Mutations in a minibinder against a Kickxellomycotina Arf-GAP domain

The binder covered a mixed surface on an Arf-GAP domain-containing protein from Kickxellomycotina, where a helix, short strands and a loop presented hydrophobic side chains among charged ones. Nothing was measured in a laboratory, and both the structures and the outcomes were computed.

Target sequence: MQERHEKILVAMTKEPANALCADCGQPGPRWASWNIGVFLCIRCSGFHRKMGTHISKVKSISLDVWTAEQIEAIQAKGNAKVNAQYNPNAELHPPPSGDREMEQYIRNKYERRLFMTQSSRVSTPTLTHPILNGSILGPMSMDLAGP

Starting binder, 72 residues: SSEEYEDLMSDILMVLAILGYTEEELAEVKRVMTPEDLREMRRRARRRGLPMDSDNKAEVVKEMWEEKRRRQ

Structure prediction before any mutation:
């Protein structure tokens, strides 16, 4: 089971988006946040662990034991999908080079969610207007039915 | 317990990885370090008053690994 789980994770890291750290772009990530669903270099994984397990749950793809549920969680995501959600305008928010700055960048990205847009906060089709009961004239206010 | 051991081992492996240990070296640490070694590491950290985050564990973890290697 664990050997099969490792092969799944290694296969995922061969996909182009997962071949680079989701946060800094370092090639060859060997760590992952299984609840967020990203592959990470050791440096960024350390900053993720500092945020705490209520934000990010970090494991090594080869050295830690993964459960079936954790494998399913990361298979549902991946770097491309998660970055489309958390940092859709990545050119506006390039990763910094310094350690302290990178730690804050990672907190801003995942803890504070400062790089998200309204569209990216809803990972599926977005309700941009409240749904009115019955037949409705054109679009109107956002105030009735959404989360 | 088995879950406590795995959590503690994961923390140790990350500490050493941050210090620049290769994956090959980390696999050796995982193979060689016993549950007793991990409990001793926690005892040493507590005696020094070190919080149990990865940065503060680094000195204790590195010292114990070097001791283990010398006894090989």
């Amino acid at each position: 089971m664990q050997e099969r789980h490792e092969k799944i994770l290694v296969a995922m890291t061969k996909e182009p988006a997962n071949a680079l750290c989701a946060d800094c772009g370092q090639p060859g990530p060997r760590w992952a946040s299984w609840n967020i669903g990203v592959f990470l270099c050791i440096r960024c994984s350390g900053f993720h662990r500092k945020m705490g397990t209520h934000i990010s749950k970090v494991k090594s793809i080869s050295l830690d034991v993964w459960t079936a549920e954790q494998i399913e969680a990361i298979q549902a995501k991946g770097n491309a999908k998660v970055n489309a959600q958390y940092n859709p305008n990545a050119e506006l928010h390039p990763p910094p080079s310094g350690d302290r700055e990178m730690e804050q960048y990672i907190r801003n990205k995942y803890e504070r969610r400062l790089f998200m847009t309204q569209s990216s906060r809803v990972s599926t089709p977005t309700l941009t207007h409240p749904i009115l009961n019955g037949s409705i004239l054109g679009p109107m206010s956002m105030d009735l039915a959404g989360p | 317990s088995s879950e406590e051991y795995e959590d503690l081992m994961s923390d140790i492996l990350m500490v050493l990885a941050i210090l620049g240990y290769t994956e090959e070296e980390l696999a050796e640490v995982k193979r060689v370090m016993t549950p007793e070694d991990l409990r001793e590491m926690r005892r040493r950290a507590r005696r020094r008053g070190l919080p149990m985050d990865s940065d503060n564990k680094a000195e204790v973890v590195k010292e114990m690994w070097e001791e283990k290697r010398r006894r090989q």

The binder's first helix lay across the target's Trp31 and Val58, on strands, and its helical Ile42, Ser45 and Arg49. The second helix reached the target's Arg30 and the loop at Leu63. Each variant was built on the running best, initially the starting binder.

The first variant was E6Y+S10T+A27E+D55A. In the binder, Glu6 rested on the target's Val65, Ser10 hydrogen-bonded to its Arg49 and Asp64, Ala27 grazed its Leu63, and Asp55 had no steady partner. Versus the running best, this was predicted to be much the weaker binder. Thr10 kept the bond to Asp64 but lost Arg49, which may have contributed, while Tyr6 and Glu27 lay against Val65 and Leu63.

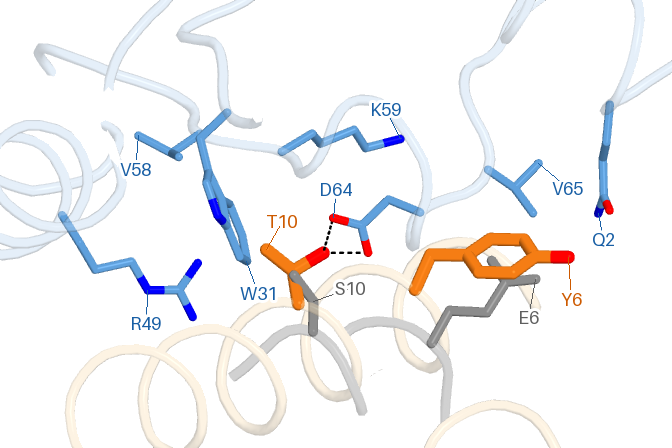
S10T and E6Y near the target's Arg49, Asp64 and Val65, with old side chains gray, new ones orange and target residues blue. Only one of the repeated predictions is pictured each time, with dashes for its possible hydrogen bonds; the text counts only contacts that most of the models share.

In E23W+A27W+K30L+D55W, the binder's Ala27 and Asp55 changed along with Glu23, salt-bridged to the target's Arg30, and Lys30, hydrogen-bonded to the backbone of its Leu63. The change hurt predicted binding badly. No reliable pose emerged, plausibly because two polar links gave way amid considerable added bulk.

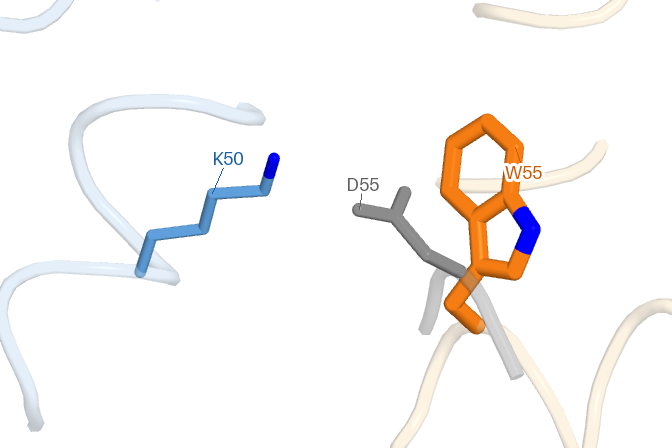
D55W near the target's Lys50, overlaid on the earlier pose.

M14L+A17L+E23I+A27V altered the binder's Met14, nestled among the target's Trp31, Ile42, Ser45, Arg49 and Val58, and Ala17, against Ile42, plus Glu23 and Ala27. The target was expected to find this a far looser partner. The binder could not be placed with confidence; crowding at position 17 and loss of the acid at 23 were possible causes.

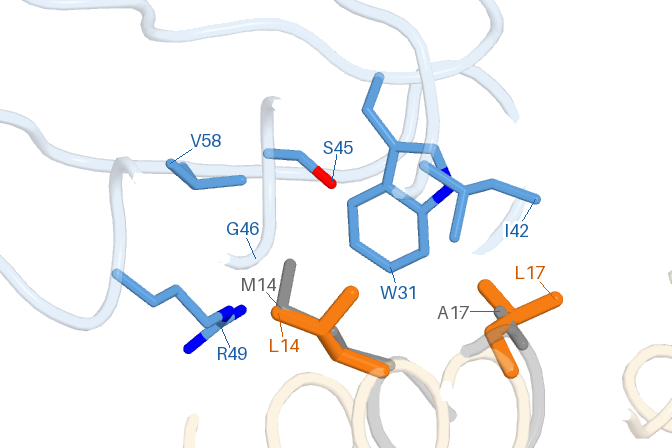
M14L and A17L by the target's Trp31, Ile42 and Arg49.

M14K+A17I+I18V+E23D revisited the binder's Met14, Ala17 and Glu23 and included Ile18, another neighbor of the target's Ile42. Modelled binding worsened sharply. The pose was uncertain, but lysine would have brought positive charge into a largely nonpolar site beside the target's Arg49.

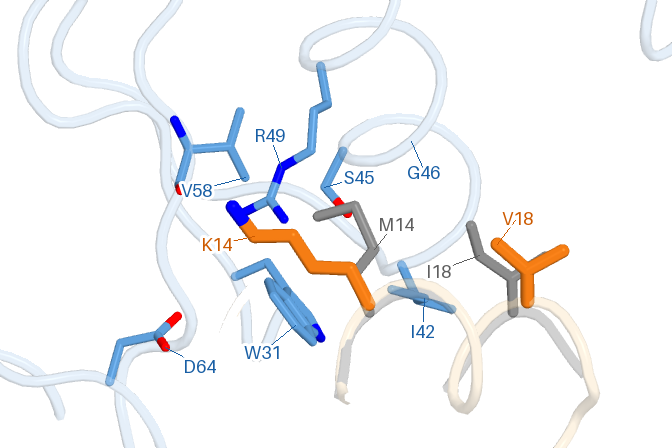
M14K and I18V by the target's Trp31, Ile42 and Arg49, overlaid on the earlier pose.

E6K+L13F+E23Q+K30E changed the binder's charged Glu6, Glu23 and Lys30, along with Leu13, which brushed the target's Trp31 and Leu63. These mutations greatly reduced predicted binding. No dependable pose was found. Glutamine cannot form a salt bridge, and glutamate cannot donate lysine's hydrogen bond to a backbone carbonyl, so both links were probably forfeited.

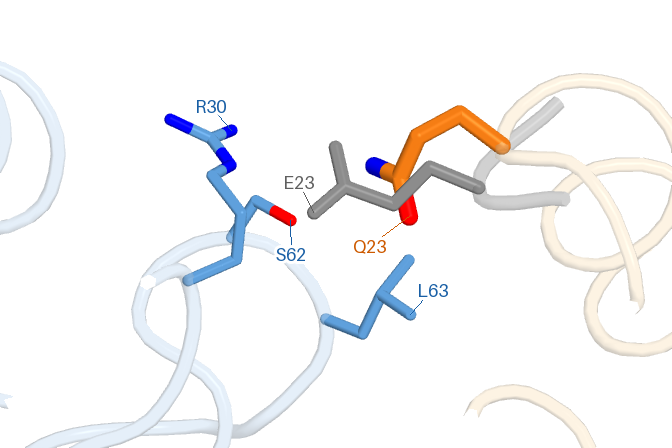
E23Q by the target's Arg30, Ser62 and Leu63, overlaid on the earlier pose.

M14E+A17E+I18Y+L26K replaced the binder's three residues on the target's Ile42, and Leu26, which leaned on its Leu63. This variant was computed to be the weaker binder. It sat differently, with Glu14 hydrogen-bonded to the target's Trp31, Tyr18 against its Ile42 and Arg43, and Glu17 and Lys26 without steady partners. Charges seemed poor substitutes for nonpolar packing.

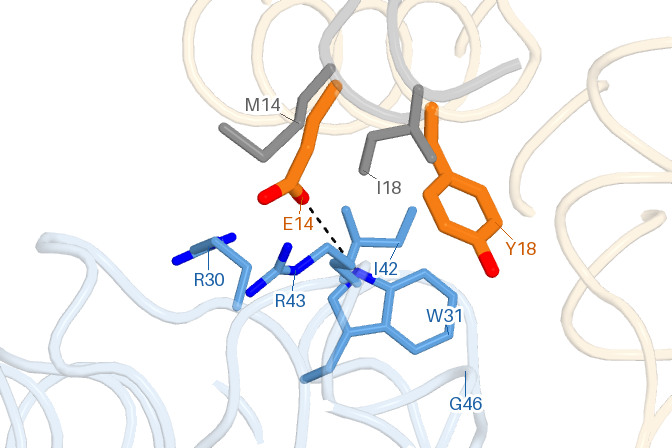
M14E and I18Y near the target's Trp31, Ile42 and Arg43, with the old binder overlaid on the new pose.

M14L+I18V changed the binder's central Met14 and neighboring Ile18, both in contact with the target's Ile42. The pair helped predicted binding and was carried forward. Leu14 met the target's Trp31, Ser45 and Arg49, Val18 stayed on Ile42, and the binder's Ala17 gained Trp31, although Ser10 lost a bond to Arg49. Shorter hydrophobic side chains may have let the helix seat better.

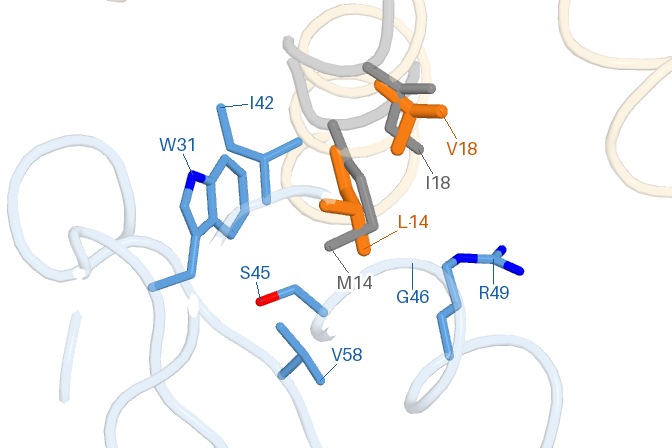
M14L and I18V by the target's Trp31, Ile42, Ser45 and Arg49.

S10T+E23M concerned the binder's Ser10, bonded to the target's Asp64, and Glu23, which now held both Arg30 and Ser62. The target was predicted to find it a much looser partner. Thr10 kept its bond, Met23 touched Leu63 instead, and Ala17 left Trp31. The lost polar links were the likeliest cause, though threonine's extra methyl was not cleared.

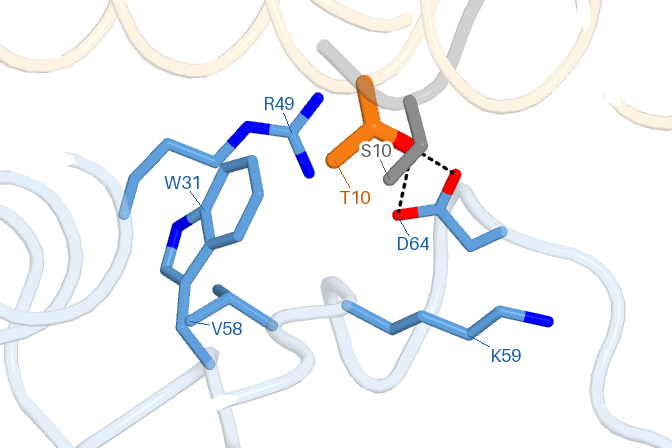
S10T near the target's Val58, Lys59 and Asp64.

S10Y+A27Y put aromatic rings in place of the binder's Ser10, partner of the target's Asp64, and Ala27, at the edge of its Leu63. Predicted binding worsened greatly. No convincing pose remained, suggesting that one or both positions lacked room for a ring.

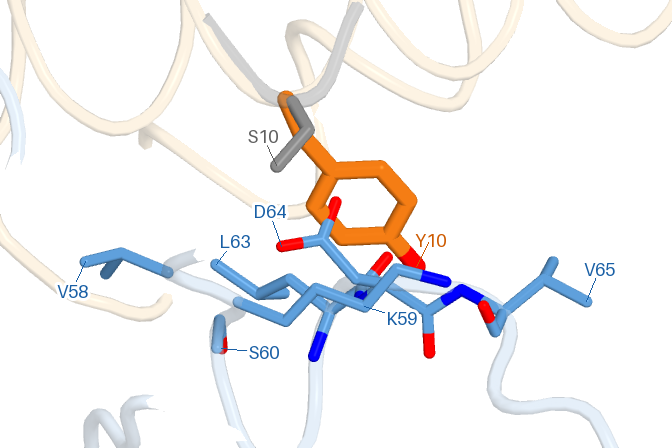
S10Y near the target's Lys59, Asp64 and Val65, overlaid on the earlier pose.

L26I+A27Y changed the binder's Leu26, resting on the target's Leu63, and Ala27, just skimming it. Together they strongly reduced modelled binding. Both new side chains lay against Leu63, so the contacts did not explain the loss.

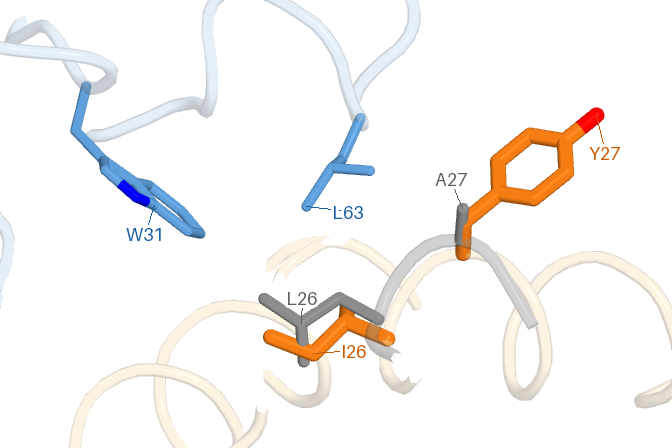
L26I and A27Y by the target's Trp31 and Leu63.

L13M+K57Q altered the binder's Leu13, lightly touching the target's Trp31, Leu63 and Asp64, and Lys57, which had no steady contact. This was predicted to be the stronger binder and became the running best. Met13 settled on the target's Leu63, Leu14 reached Val58 and Val15 met Arg49. The salt bridge to Arg49 passed from the binder's Asp11 to Asp55, while Ala17 left Trp31. Gln57 made no steady contact, but removing a positive charge near Asp55 may have favored the new bridge.

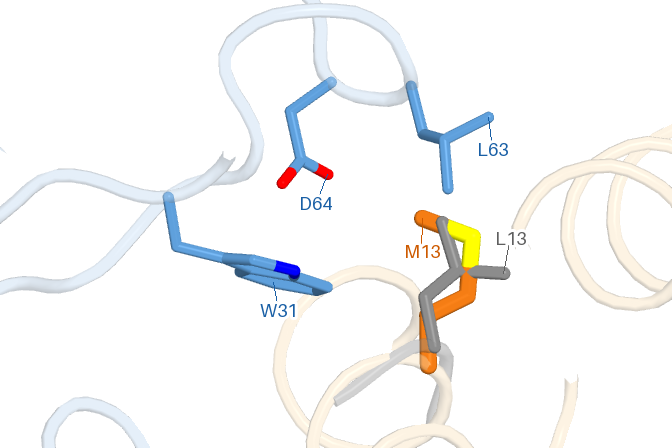
L13M by the target's Trp31, Leu63 and Asp64.

M13L+E25Q reverted the binder's Met13, on the target's Leu63, and changed Glu25, which had no steady partner. The change was about neutral for predicted binding and was not kept. Leu13 only brushed Trp31 and Leu63, and Gln25 stayed clear. Methionine thus seemed dispensable, pointing tentatively to K57Q for the previous gain.

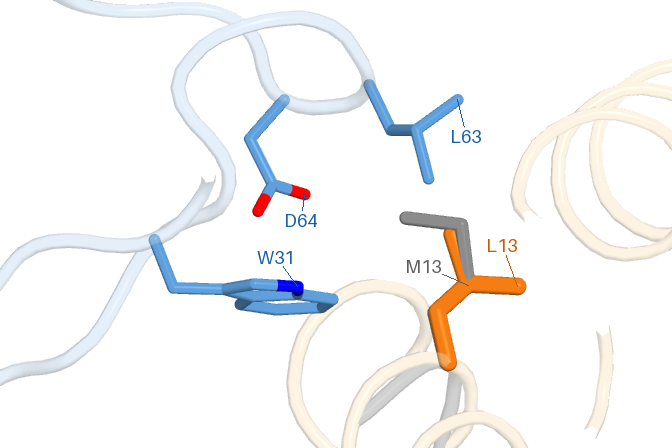
M13L by the target's Trp31, Leu63 and Asp64.

D11Q+E66R replaced the binder's Asp11, now only grazing the target's Arg49, and Glu66, which had no steady contact. The target was expected to find this an essentially unchanged partner, and the running best stood. Gln11 lay along Arg49, the binder's Ser54 hydrogen-bonded to that arginine, and Ala17 regained Trp31. Position 11 apparently needed no charge here.

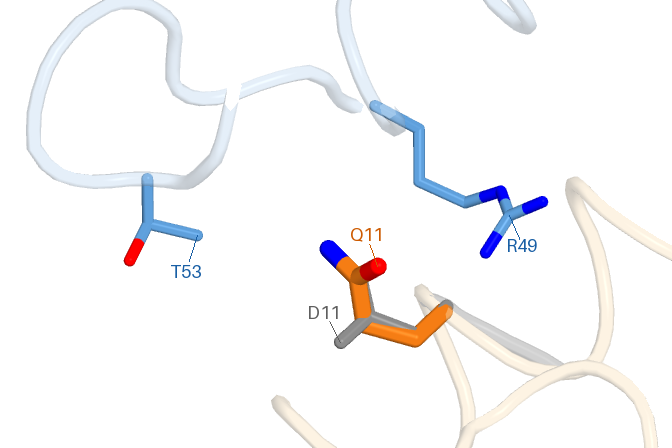
D11Q by the target's Arg49 and Thr53.

L14Y+V15T changed the binder's Leu14, enclosed by the target's Trp31, Ser45, Gly46, Arg49 and Val58, and Val15, against Arg49. Computed binding worsened steeply. Tyr14 reached Ile42 but lost Ser45 and Val58, Thr15 disengaged, and Ala17 left Ile42. The Arg49 bridge returned from Asp55 to Asp11. The larger ring may have pushed the helix out of place.

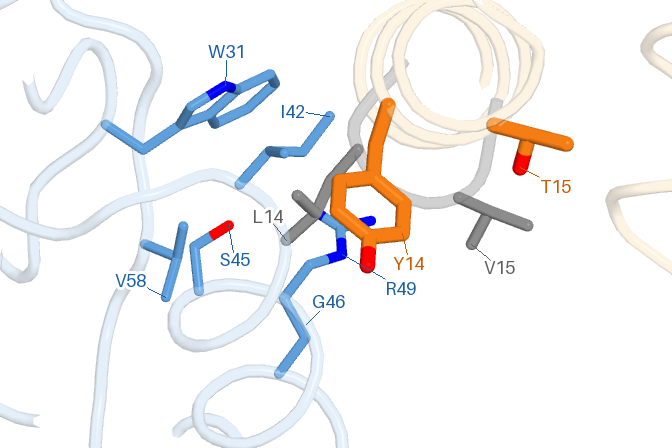
L14Y and V15T by the target's Trp31, Ile42 and Arg49.

D11Q+L19Q+R42Y+D55E involved the binder's Asp11, on the fringe of the target's Arg49, and Asp55, salt-bridged to it; the binder's Leu19 and Arg42 had no steady contacts. This set boosted predicted binding and was carried forward. Gln11 rested on Arg49, Glu55 kept the bridge, and Ser10 gained a hydrogen bond to the backbone of the target's Val58. Glutamate's longer reach may have helped, but Gln19 and Tyr42 could have acted indirectly.

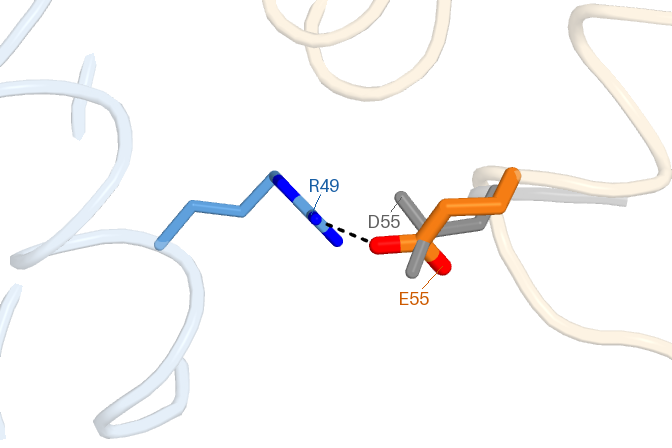
D55E by the target's Arg49.

L14F+S54A changed the binder's Leu14, in its central pocket, and Ser54, which skimmed the target's Arg49. Versus the running best, it was modelled as a far weaker binder. Phe14 kept leucine's neighbors and added Ile42, but Ala54 and Gln11 lost Arg49, and Ser10 lost its bond to Val58. As with tyrosine, a ring seemed to disturb the surrounding contacts.

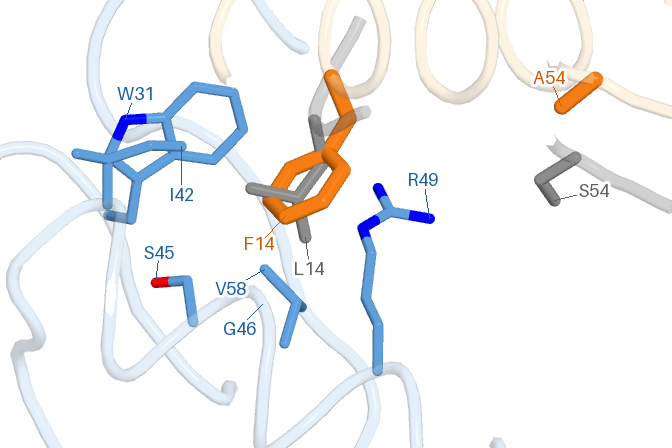
L14F and S54A by the target's Trp31, Ile42 and Arg49.

Q11A+A17P+L26R+E55H replaced the binder's Gln11 and Glu55, both on the target's Arg49, Ala17, on its Trp31 and Ile42, and Leu26, on its Leu63. The change hurt predicted binding severely. No pose could be trusted. Proline probably disrupted the first helix, and neither histidine nor arginine suited the role it inherited.

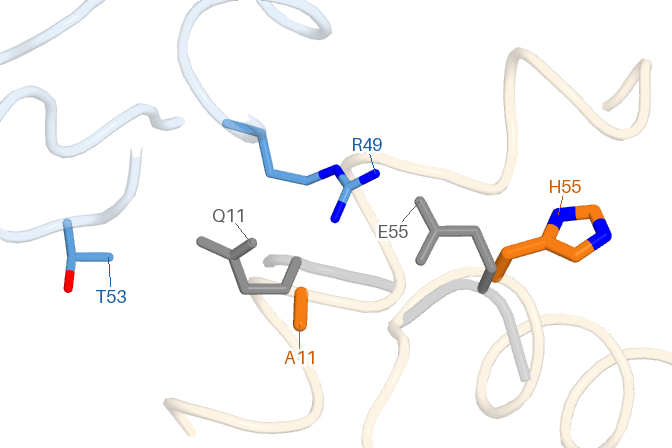
Q11A and E55H by the target's Arg49 and Thr53, overlaid on the earlier pose.

A17L+E23D+A27D+K30S changed the binder's Ala17, on the target's Trp31 and Ile42, Glu23, linked to its Arg30 and Ser62, and Ala27 and Lys30, at its Leu63. The target was predicted to find this a much looser partner. Placement was again unreliable. Leucine may have been too large, and aspartate at 23 and serine at 30 too short.

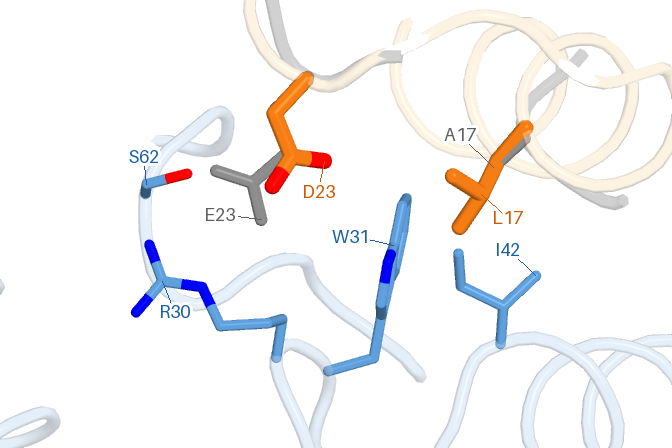
E23D and A17L by the target's Arg30, Trp31, Ile42 and Ser62, overlaid on the earlier pose.

Q11D+L14M+V18I+E55D restored starting residues at the binder's Gln11, Leu14 and Glu55, all touching the target's Arg49, and Val18, which grazed its Ile42 and Gly46. Predicted binding worsened markedly. Asp11 took the Arg49 bridge, Asp55 disengaged, Met14 lacked leucine's Gly46 contact, and Ile18 lay on Ile42. Ser10 lost its bond to Val58 and Glu6 left Val65, suggesting that some of the four reverted residues had helped seat the first helix.

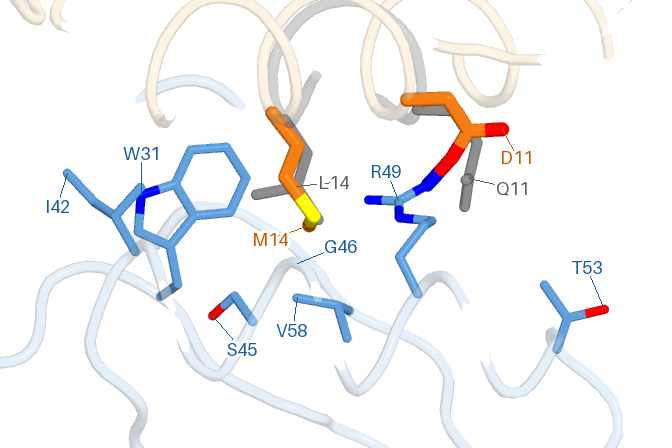
L14M and Q11D by the target's Trp31, Arg49 and Val58.

The best design overall was the D11Q+L19Q+R42Y+D55E variant, which also carried M14L+I18V and L13M+K57Q. It had a confidently modelled interface and was predicted to bind far better than the start.

Final binder: SSEEYEDLMSQIMLVLAVQGYTEEELAEVKRVMTPEDLREMYRRARRRGLPMDSENQAEVVKEMWEEKRRRQ

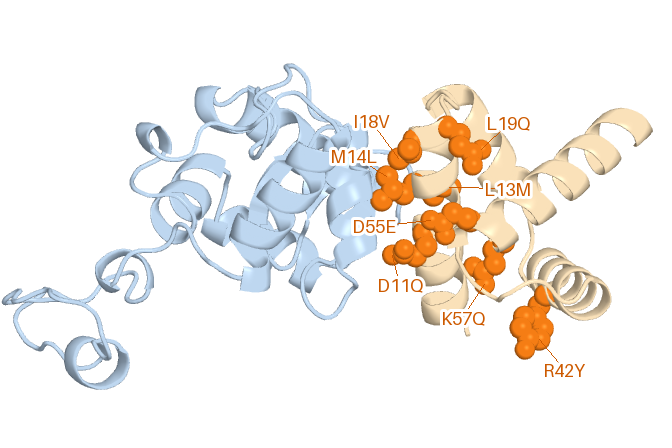
The final complex, with the target pale blue, the binder pale orange and side chains that differ from the start as orange spheres.

Because mutations always came in groups, single-position preferences remained inferences. The predictions favored leucine at binder position 14, among the target's Trp31, Ser45, Gly46, Arg49 and Val58, with a small Ala17 against Trp31 and Ile42 and a compact Val18 alongside. Around the target's Arg49 they favored the binder's Glu55 as the salt-bridge partner, with Gln11 and Val15 lying against the arginine.

At the edges, the predictions favored keeping the binder's Ser10 for hydrogen bonds to the target's Asp64 and Val58 backbone, and Glu23 for its Arg30 and Ser62. The target's Leu63 was best served by the binder's Leu26 and Met13 (leucine also served at 13), a small Ala27, and Lys30 bonding to its backbone. The predictions weighed against rings or charges at binder position 14, anything larger than alanine at 17 or 27, and replacing Ser10, Glu23, Leu26 or Lys30.